A binder for this site on a YdhG-like domain-containing protein from Alphaproteobacteria faces a mixed surface. Helices present small alanines and larger nonpolar side chains among acidic, basic and neutral polar groups, with loops and a strand alongside. The problem is to cover the nonpolar parts without stranding polar groups away from water.

The target sequence is: MGKTVDDYISGLPAWQASAAQALRADILATGEVVEAMKWGHPVFEAGGPVCLIKAFPKWMTFGFWRGVELKDLDARLGGDNPKMAFIKLSEGEAISAADVARLVRAGVALNREKGDPLKAK

The starting binder, a 120-residue nanobody, is: EVQLVESGGGLVQAGGSLRLSCAASGFTVSSEFMTWYRQAPGKEREWVAAIKQDGSTTYADSVKGRFTISRDNSKNTVYLQMNSLKPEDTAVYYCNVIVSISGPQYRPYWGQGTQVTVSS

Predicted structure:
């Protein structure tokens, strides 16, 4: 039974649990990724990691391993990492299901085109 | 064979109450994170309420104090008690679960929904 995405979400404060579950549902609805627990949080993979959900004490993030390449699709993607980019969510904020699907599908397509982002040197 | 069947919707005047049911089959509701969503015409589906595996509950700010999610494990059914209804609560209400039935991959499932209409 080890750690699962259900276990992670069940352990979150109420608003983060509901926000994380909503994101998870929309990510999985694409049918293009498999969920796993890696580095202590949910990771969604297709030919390598595509996106993640991670909760912090006062916010949470929806992040993409190739997020810098996705910034033109969604202005909310930010951060200082040369490859990754993140959307920061505070209580009461949400991302539409259509936006989630678009980002996830684009991230999957990048892994298909360029390979596993963890193995690019 | 995961099935979710919502019922209990209808037409009600503002200030009234309704109780929605989500009868589940193909999985055990007490083992899963169960969620109610709603979708008004022309709007995105929005989260309303959830009940965790341990029985704890959470609500969207717009429904706190008016709605109560619960479950009856002997009937494998989740409920949404809606009190003090407002016209802005008008929507199709869906229950949702994310489960892995075969293989390692989790998938989301929704019912067909039940219409709630609150007249002013």
């Amino acid at each position: 039974m080890g750690k699962t995405v259900d276990d992670y979400i069940s352990g979150l404060p109420a608003w983060q649990a509901s926000a994380a579950q909503a994101l998870r549902a929309d990510i999985l609805a694409t049918g293009e990724v498999v969920e796993a627990m890696k580095w202590g949080h949910p990771v969604f993979e297709a030919g390598g990691p595509v996106c993640l959900i991670k909760a912090f004490p006062k916010w949470m993030t929806f992040g993409f391993w190739r997020g810098v390449e996705l910034k033109d699709l969604d202005a909310r993607l930010g951060g200082d990492n040369p490859k990754m980019a993140f959307i920061k969510l505070s209580e009461g904020e949400a991302i539409s299901a259509a936006d989630v699907a678009r980002l996830v599908r684009a991230g999957v397509a990048l892994n298909r085109e360029k390979g596993d982002p963890l193995k690019a040197k | 064979e995961v099935q979710l069947v919502e019922s209990g919707g209808g037409l009600v005047q503002a200030g009234g109450s309704l109780r929605l049911s989500c009868a589940a089959s193909g999985f055990t509701v007490s083992s899963e994170f169960m969620t109610w969503y709603r979708q008004a015409p022309g709007k995105e589906r929005e989260w309303v309420a959830a009940i965790k595996q341990d029985g704890s509950t959470t609500y969207a700010d717009s429904v706190k104090g008016r709605f109560t999610i619960s479950r009856d494990n002997s009937k494998n059914t989740v409920y949404l008690q809606m009190n003090s209804l407002k016209p802005e609560d008008t929507a199709v209400y869906y229950c949702n679960v994310i489960v892995s039935i075969s293989g390692p991959q989790y998938r989301p499932y929704w019912g067909q929904g039940t219409q709630v209409t609150v007249s002013s």

Numbering runs sequentially along each chain and follows no antibody scheme; CDR1, CDR2 and CDR3 are the binder's variable loops. All structures and effects on binding are a prediction model's presumably reasonable guesses, not measurements.

## Round 1: Positions 33, 98, 106 and 108

The binder takes methionine in place of Phe33, histidine in place of Ile98, arginine in place of Tyr106 and isoleucine in place of Pro108. The original residues cover a target surface including Ile9, Gln21, Ala25, Leu28 and Glu35. Where is this variant predicted to land relative to the starting design?

Far below it, with no reliable bound arrangement. Disrupted packing is plausible, but no single edit can be blamed. The start remains the working design.

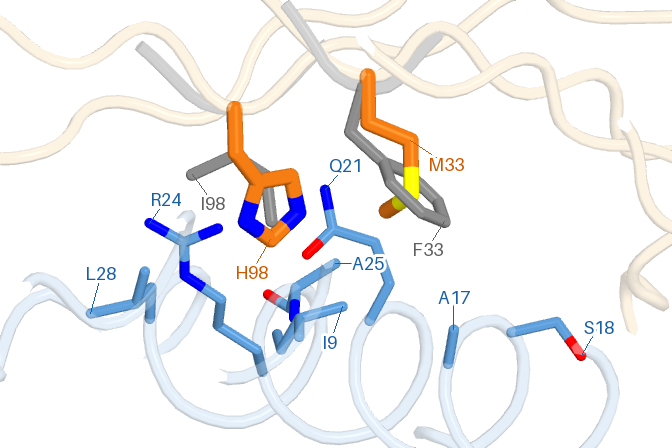
Histidine in place of Ile98 and methionine in place of Phe33 are overlaid on the earlier pose near target Ile9, Gln21 and Ala25, with old side chains gray, new ones orange and target residues blue. These views use one predicted model apiece and draw its polar contacts as dashes; some don't hold up in repeat predictions, and the text doesn't count them.

## Round 2: Position 33

The only edit is methionine in place of Phe33, whose ring in CDR1 rests against target Ile9, Ala17 and Gln21. Does this weaken or strengthen the predicted association?

It weakens it, and the edit is dropped. The model cannot place the binder confidently; in these surroundings, a flexible chain may replace the ring's packing poorly.

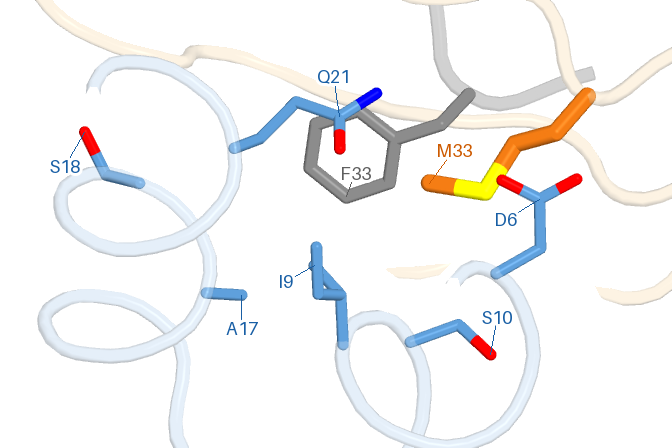
Methionine in place of Phe33, near target Ile9, Ala17 and Gln21.

## Round 3: Position 53

CDR2 takes asparagine in place of Gln53, which grazes target Asp6 and Ser10. Is the predicted binding at least as good as the working design's?

Yes, it roughly matches, though the edit is not kept. The shorter amide makes no lasting target contact, suggesting that the original touch contributes little.

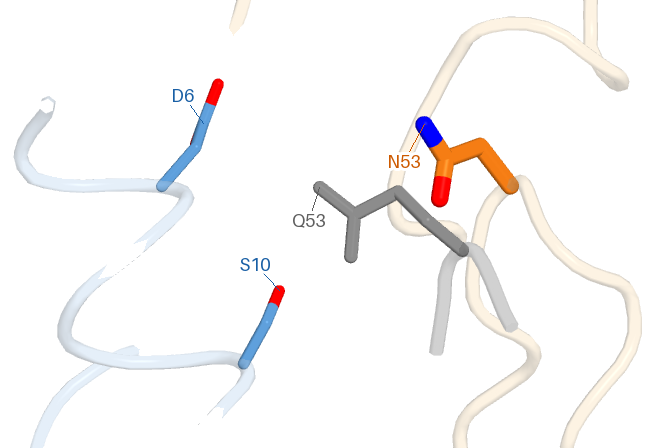
Asparagine in place of Gln53, with target Asp6 and Ser10.

## Round 4: Positions 52, 58, 101 and 106

This round puts phenylalanine in place of Lys52, asparagine in place of Thr58, serine in place of Ile101 and lysine in place of Tyr106. Lys52 hydrogen-bonds to the target backbone at Ser10 and Leu12, Thr58 meets target Ala14, Ile101 has no steady partner, and Tyr106 leans on target Glu35. Is this a stronger predicted binder?

Yes, and it becomes the working design. Phe52 brushes target Ala17, Asn58 packs against target Ala14 and hydrogen-bonds to its backbone, and Ser101 stays unengaged. Lys106 forms a salt bridge with target Asp6, although near the target's positive Arg24. The new polar pairings may help, but their effects are not separated.

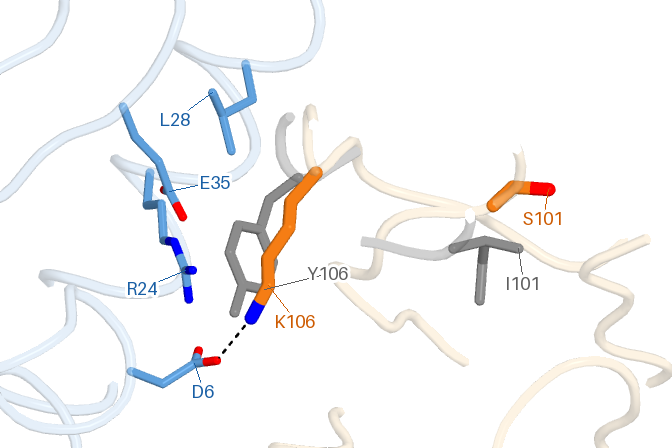
Lysine in place of Tyr106 and serine in place of Ile101, with target Asp6, Arg24 and Glu35.

## Round 5: Position 108

CDR3 takes leucine in place of Pro108, which sits against target Ala25, Leu28 and Ala29. Where does the prediction put this variant relative to the working design?

Far below it, without a dependable complex. Leucine is also nonpolar, so proline's compact shape or its restraint on the backbone probably matters.

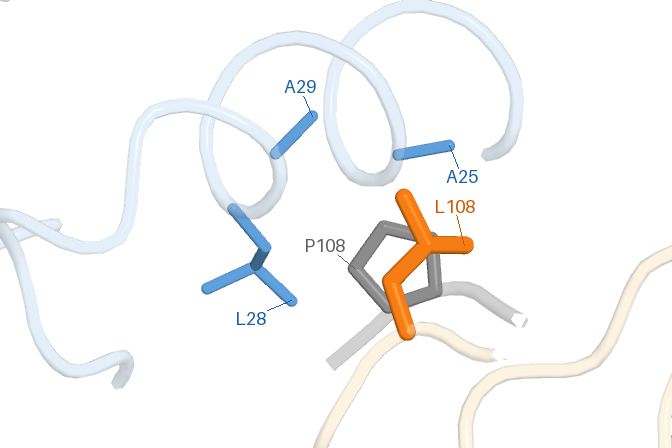
Leucine in place of Pro108, beside target Ala25, Leu28 and Ala29.

## Round 6: Positions 54, 103, 105 and 106

The edits are serine in place of Asp54, serine in place of Gly103, glycine in place of Gln105 and tyrosine in place of Lys106. The first two positions lack steady target contacts. Gln105 hydrogen-bonds to the backbone of target Val33 and touches Val34, while Lys106 pairs with target Asp6. Does the modelled association tighten or loosen?

It loosens greatly, and the binder's placement becomes uncertain. Losing both polar links could explain this, though altered loop flexibility might contribute.

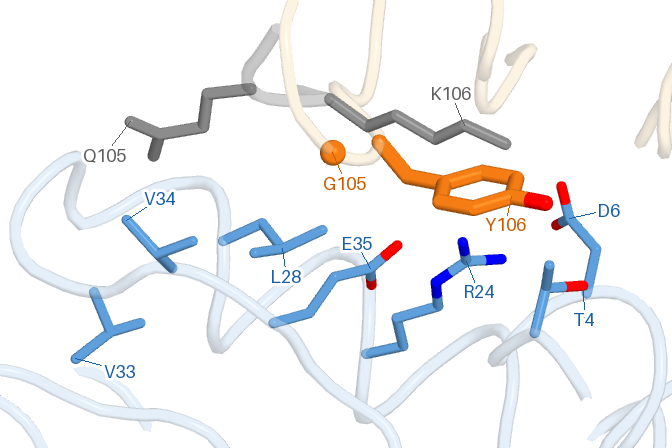
Tyrosine in place of Lys106 and glycine in place of Gln105, overlaid on the earlier pose near target Asp6, Val33 and Glu35.

## Round 7: Position 33

The binder takes arginine in place of Phe33, which now contacts target Ile9 and Gln21. If the working design sets the bar, is this variant expected to clear it?

No, it falls far short, with no convincing docking. Holding a charge against nonpolar Ile9 of the target is probably costly.

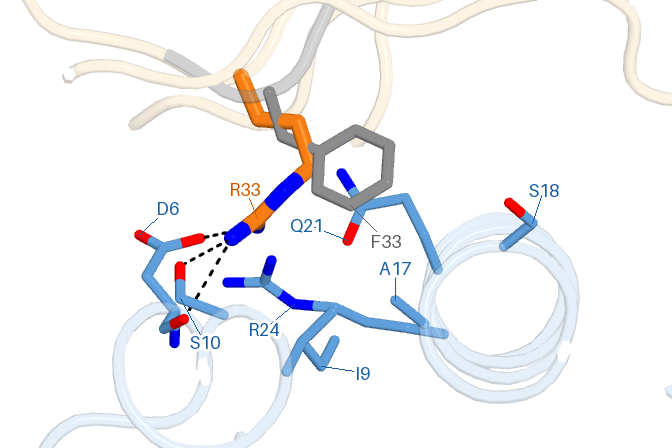
Arginine in place of Phe33, near target Ile9, Gln21 and Arg24.

## Round 8: Position 33

Methionine in place of Phe33 returns, now alongside the round 4 edits, replacing the ring that meets target Ile9 and Gln21. Is the variant predicted to bind more strongly than the working design?

Yes, and the edit is kept. Met33 retains both contacts and also reaches target Asp6. Elsewhere, binder Phe52 settles against target Ile9, while binder Asn58 and Gln105 gain hydrogen bonds to the target backbone at Leu12 and Gly31, respectively. Lys106 loses its bridge to target Asp6 and pairs with Glu35 instead.

The same edit hurts in round 2, so its value depends on the surrounding sequence. Perhaps a flexible chain lets the remodelled interface seat better.

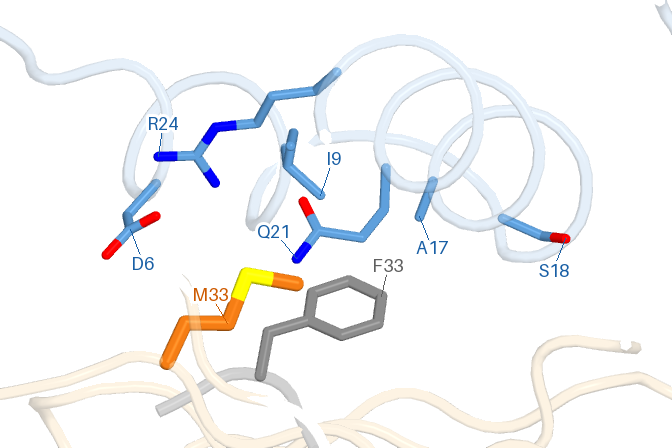
Methionine in place of Phe33, near target Asp6, Ile9 and Gln21.

## Round 9: Position 59

CDR2 takes aspartate in place of Tyr59, which only skims target Ala14. Where does its computed binding stand against the working design?

On par, and Tyr59 stays. Aspartate skims the same alanine, so this position seems too peripheral for the change in size and charge to register.

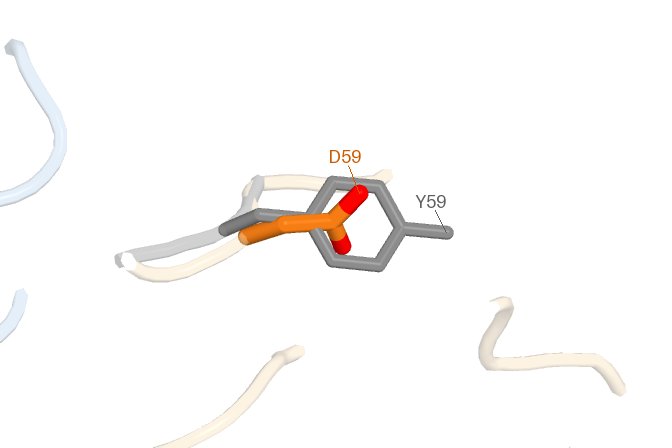
Aspartate in place of Tyr59, with no target residue close enough to draw.

## Round 10: Positions 33, 98, 105 and 106

This round puts arginine in place of Met33, valine in place of Ile98, glycine in place of Gln105 and phenylalanine in place of Lys106. The outgoing residues' target partners include Ile9, Leu28, Gly31 and Glu35, respectively. Is the association predicted to weaken or strengthen?

It weakens sharply, leaving no trustworthy pose. Arginine at 33 is a suspect after round 7, but three other contacting residues change with it.

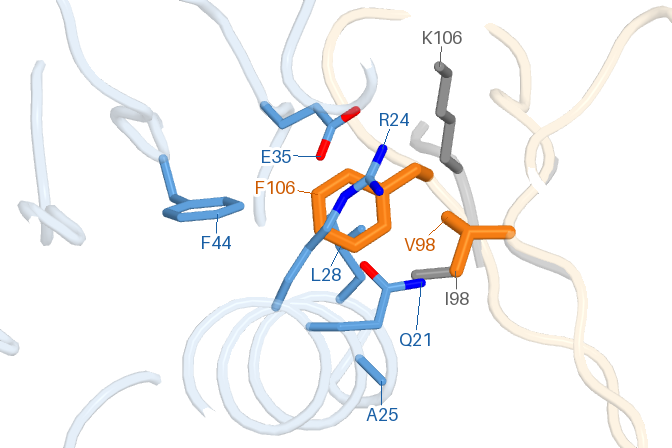
Phenylalanine in place of Lys106 and valine in place of Ile98, overlaid on the earlier pose near target Arg24, Leu28 and Glu35.

## Round 11: Position 106

The edit is methionine in place of Lys106, which bridges to target Glu35 while lying near target Arg24. Does predicted binding at least equal the working design's?

No, it falls well short, and no clear binding mode emerges. Methionine is similarly long and unbranched but neutral, suggesting that the salt bridge outweighs any repulsion from Arg24.

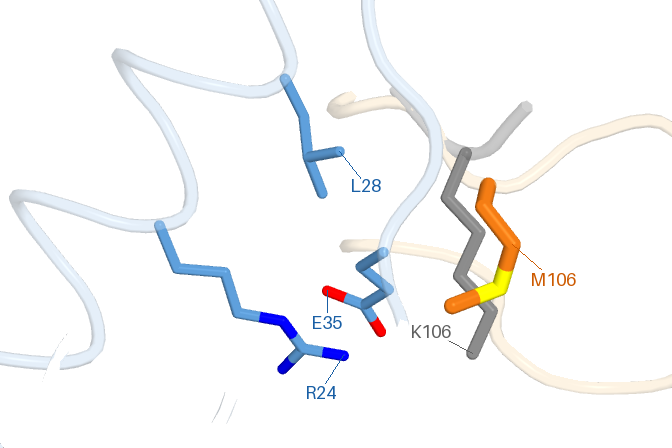
Methionine in place of Lys106, near target Arg24, Leu28 and Glu35.

## Round 12: Position 33

CDR1 takes aspartate in place of Met33, which nestles against target Asp6, Ile9 and Gln21. Does the model make this a stronger binder?

No, a far weaker one that it cannot position reliably. A short acid probably gives up nonpolar packing while repelling target Asp6.

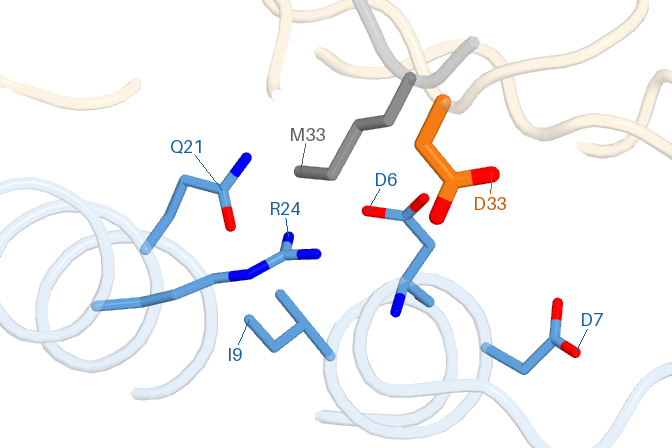
Aspartate in place of Met33, near target Asp6, Ile9 and Gln21.

## Round 13: Position 106

The binder takes valine in place of Lys106, the partner of target Glu35. Is the variant expected to land above, below or level with the working design?

Far below, with its pose unresolved. Valine has neither lysine's reach nor its charge, which again points to the lost salt bridge.

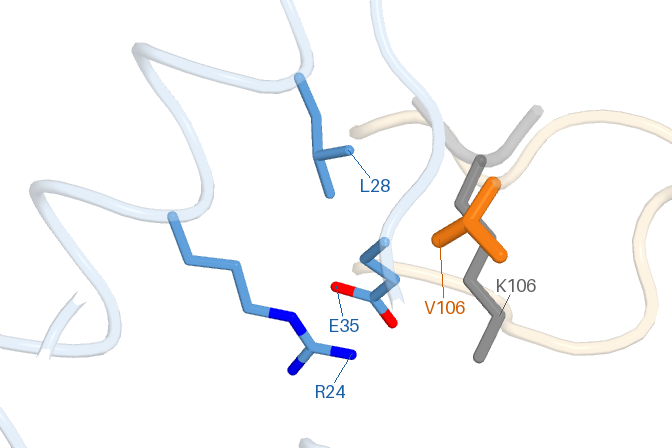
Valine in place of Lys106, near target Arg24, Leu28 and Glu35.

## Round 14: Position 98

CDR3 takes threonine in place of Ile98, which lies along a target helix at Arg24, Ala25 and Leu28. Does this strengthen or weaken the computed association?

It weakens it severely, and no credible complex results. Threonine branches like isoleucine but is smaller and polar, so it likely covers this patch poorly and may bury an unpaired hydroxyl.

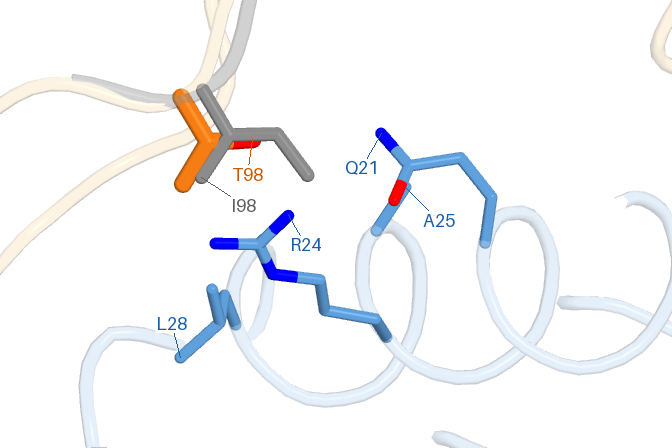
Threonine in place of Ile98, near target Arg24, Ala25 and Leu28.

## Round 15: Position 106

The edit is tryptophan in place of Lys106, whose amine sits near target Glu35 and Arg24. Is this variant predicted to meet the working design's standard?

No, it misses widely, with no assured placement. Aromatic bulk apparently cannot replace the charge pair in this design, even though the starting binder accommodates tyrosine here.

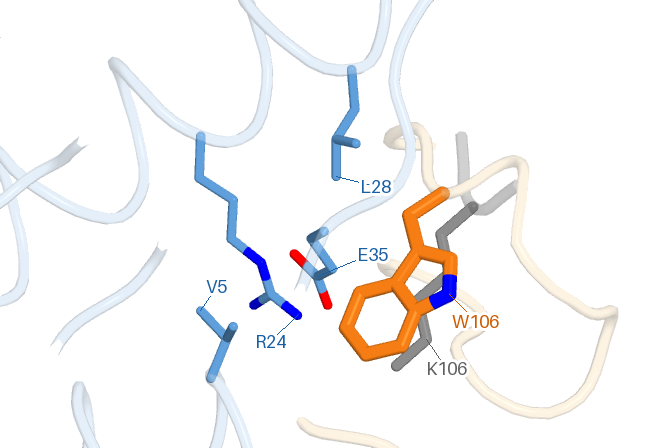
Tryptophan in place of Lys106, overlaid on the earlier pose near target Arg24, Leu28 and Glu35.

## Round 16: Position 32

CDR1 takes tyrosine in place of Glu32, whose negative charge lies close to that of target Asp6. Is this a stronger predicted binder than the working design?

Yes, and it is kept. Tyr32 touches Asp6 only lightly, but the backbone of binder Met33 gains a hydrogen bond to that target residue as binder Gln53 loses one. Lys106 adds packing against target Glu35. Relief of charge repulsion seems a likelier cause than the ring's own contact.

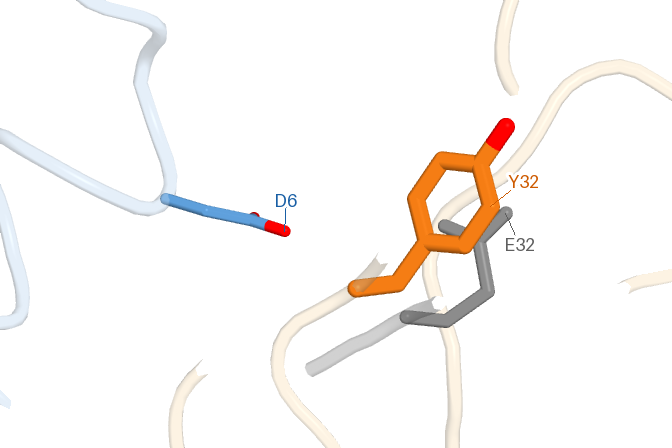
Tyrosine in place of Glu32, beside target Asp6.

## What the predictions favor

The best design overall comes from round 16 and is predicted to bind far better than the start, with a confidently modelled interface. Its new residues are Tyr32, Met33, Phe52, Asn58, Ser101 and Lys106.

Its sequence is: EVQLVESGGGLVQAGGSLRLSCAASGFTVSSYMMTWYRQAPGKEREWVAAIFQDGSTNYADSVKGRFTISRDNSKNTVYLQMNSLKPEDTAVYYCNVIVSSSGPQKRPYWGQGTQVTVSS

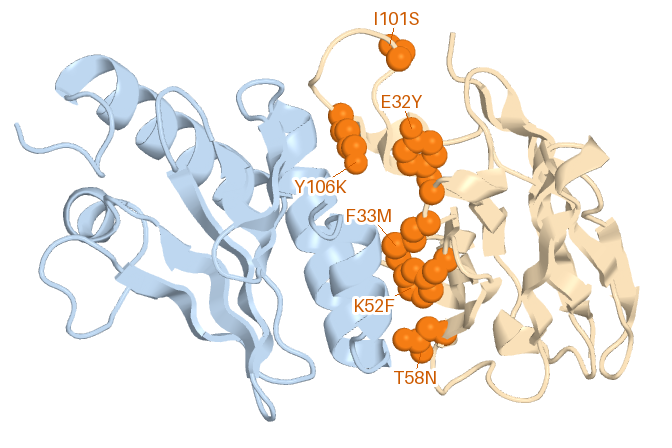
The whole final complex, with the target pale blue, the binder pale orange and side chains that differ from the start as orange spheres.

The predictions favor closely fitted nonpolar side chains on the target's helices. Binder Ile98 and Pro108 cover target Ala25 and Leu28, while position 33 needs an uncharged, hydrophobic residue against target Ile9, with methionine preferred to phenylalanine only once the round 4 edits are present. Binder Phe52 and framework Trp47 extend the packing, and Asn58 and Gln105 hydrogen-bond to the backbone of target loops, though none of these four is tested alone.

Around that core, the predictions favor lysine at binder position 106, paired with target Glu35, and a neutral residue such as tyrosine at 32. They disfavor acids facing target Asp6 from positions 32 or 33, arginine at 33, a small polar residue at 98, leucine at 108, and neutral replacements for Lys106.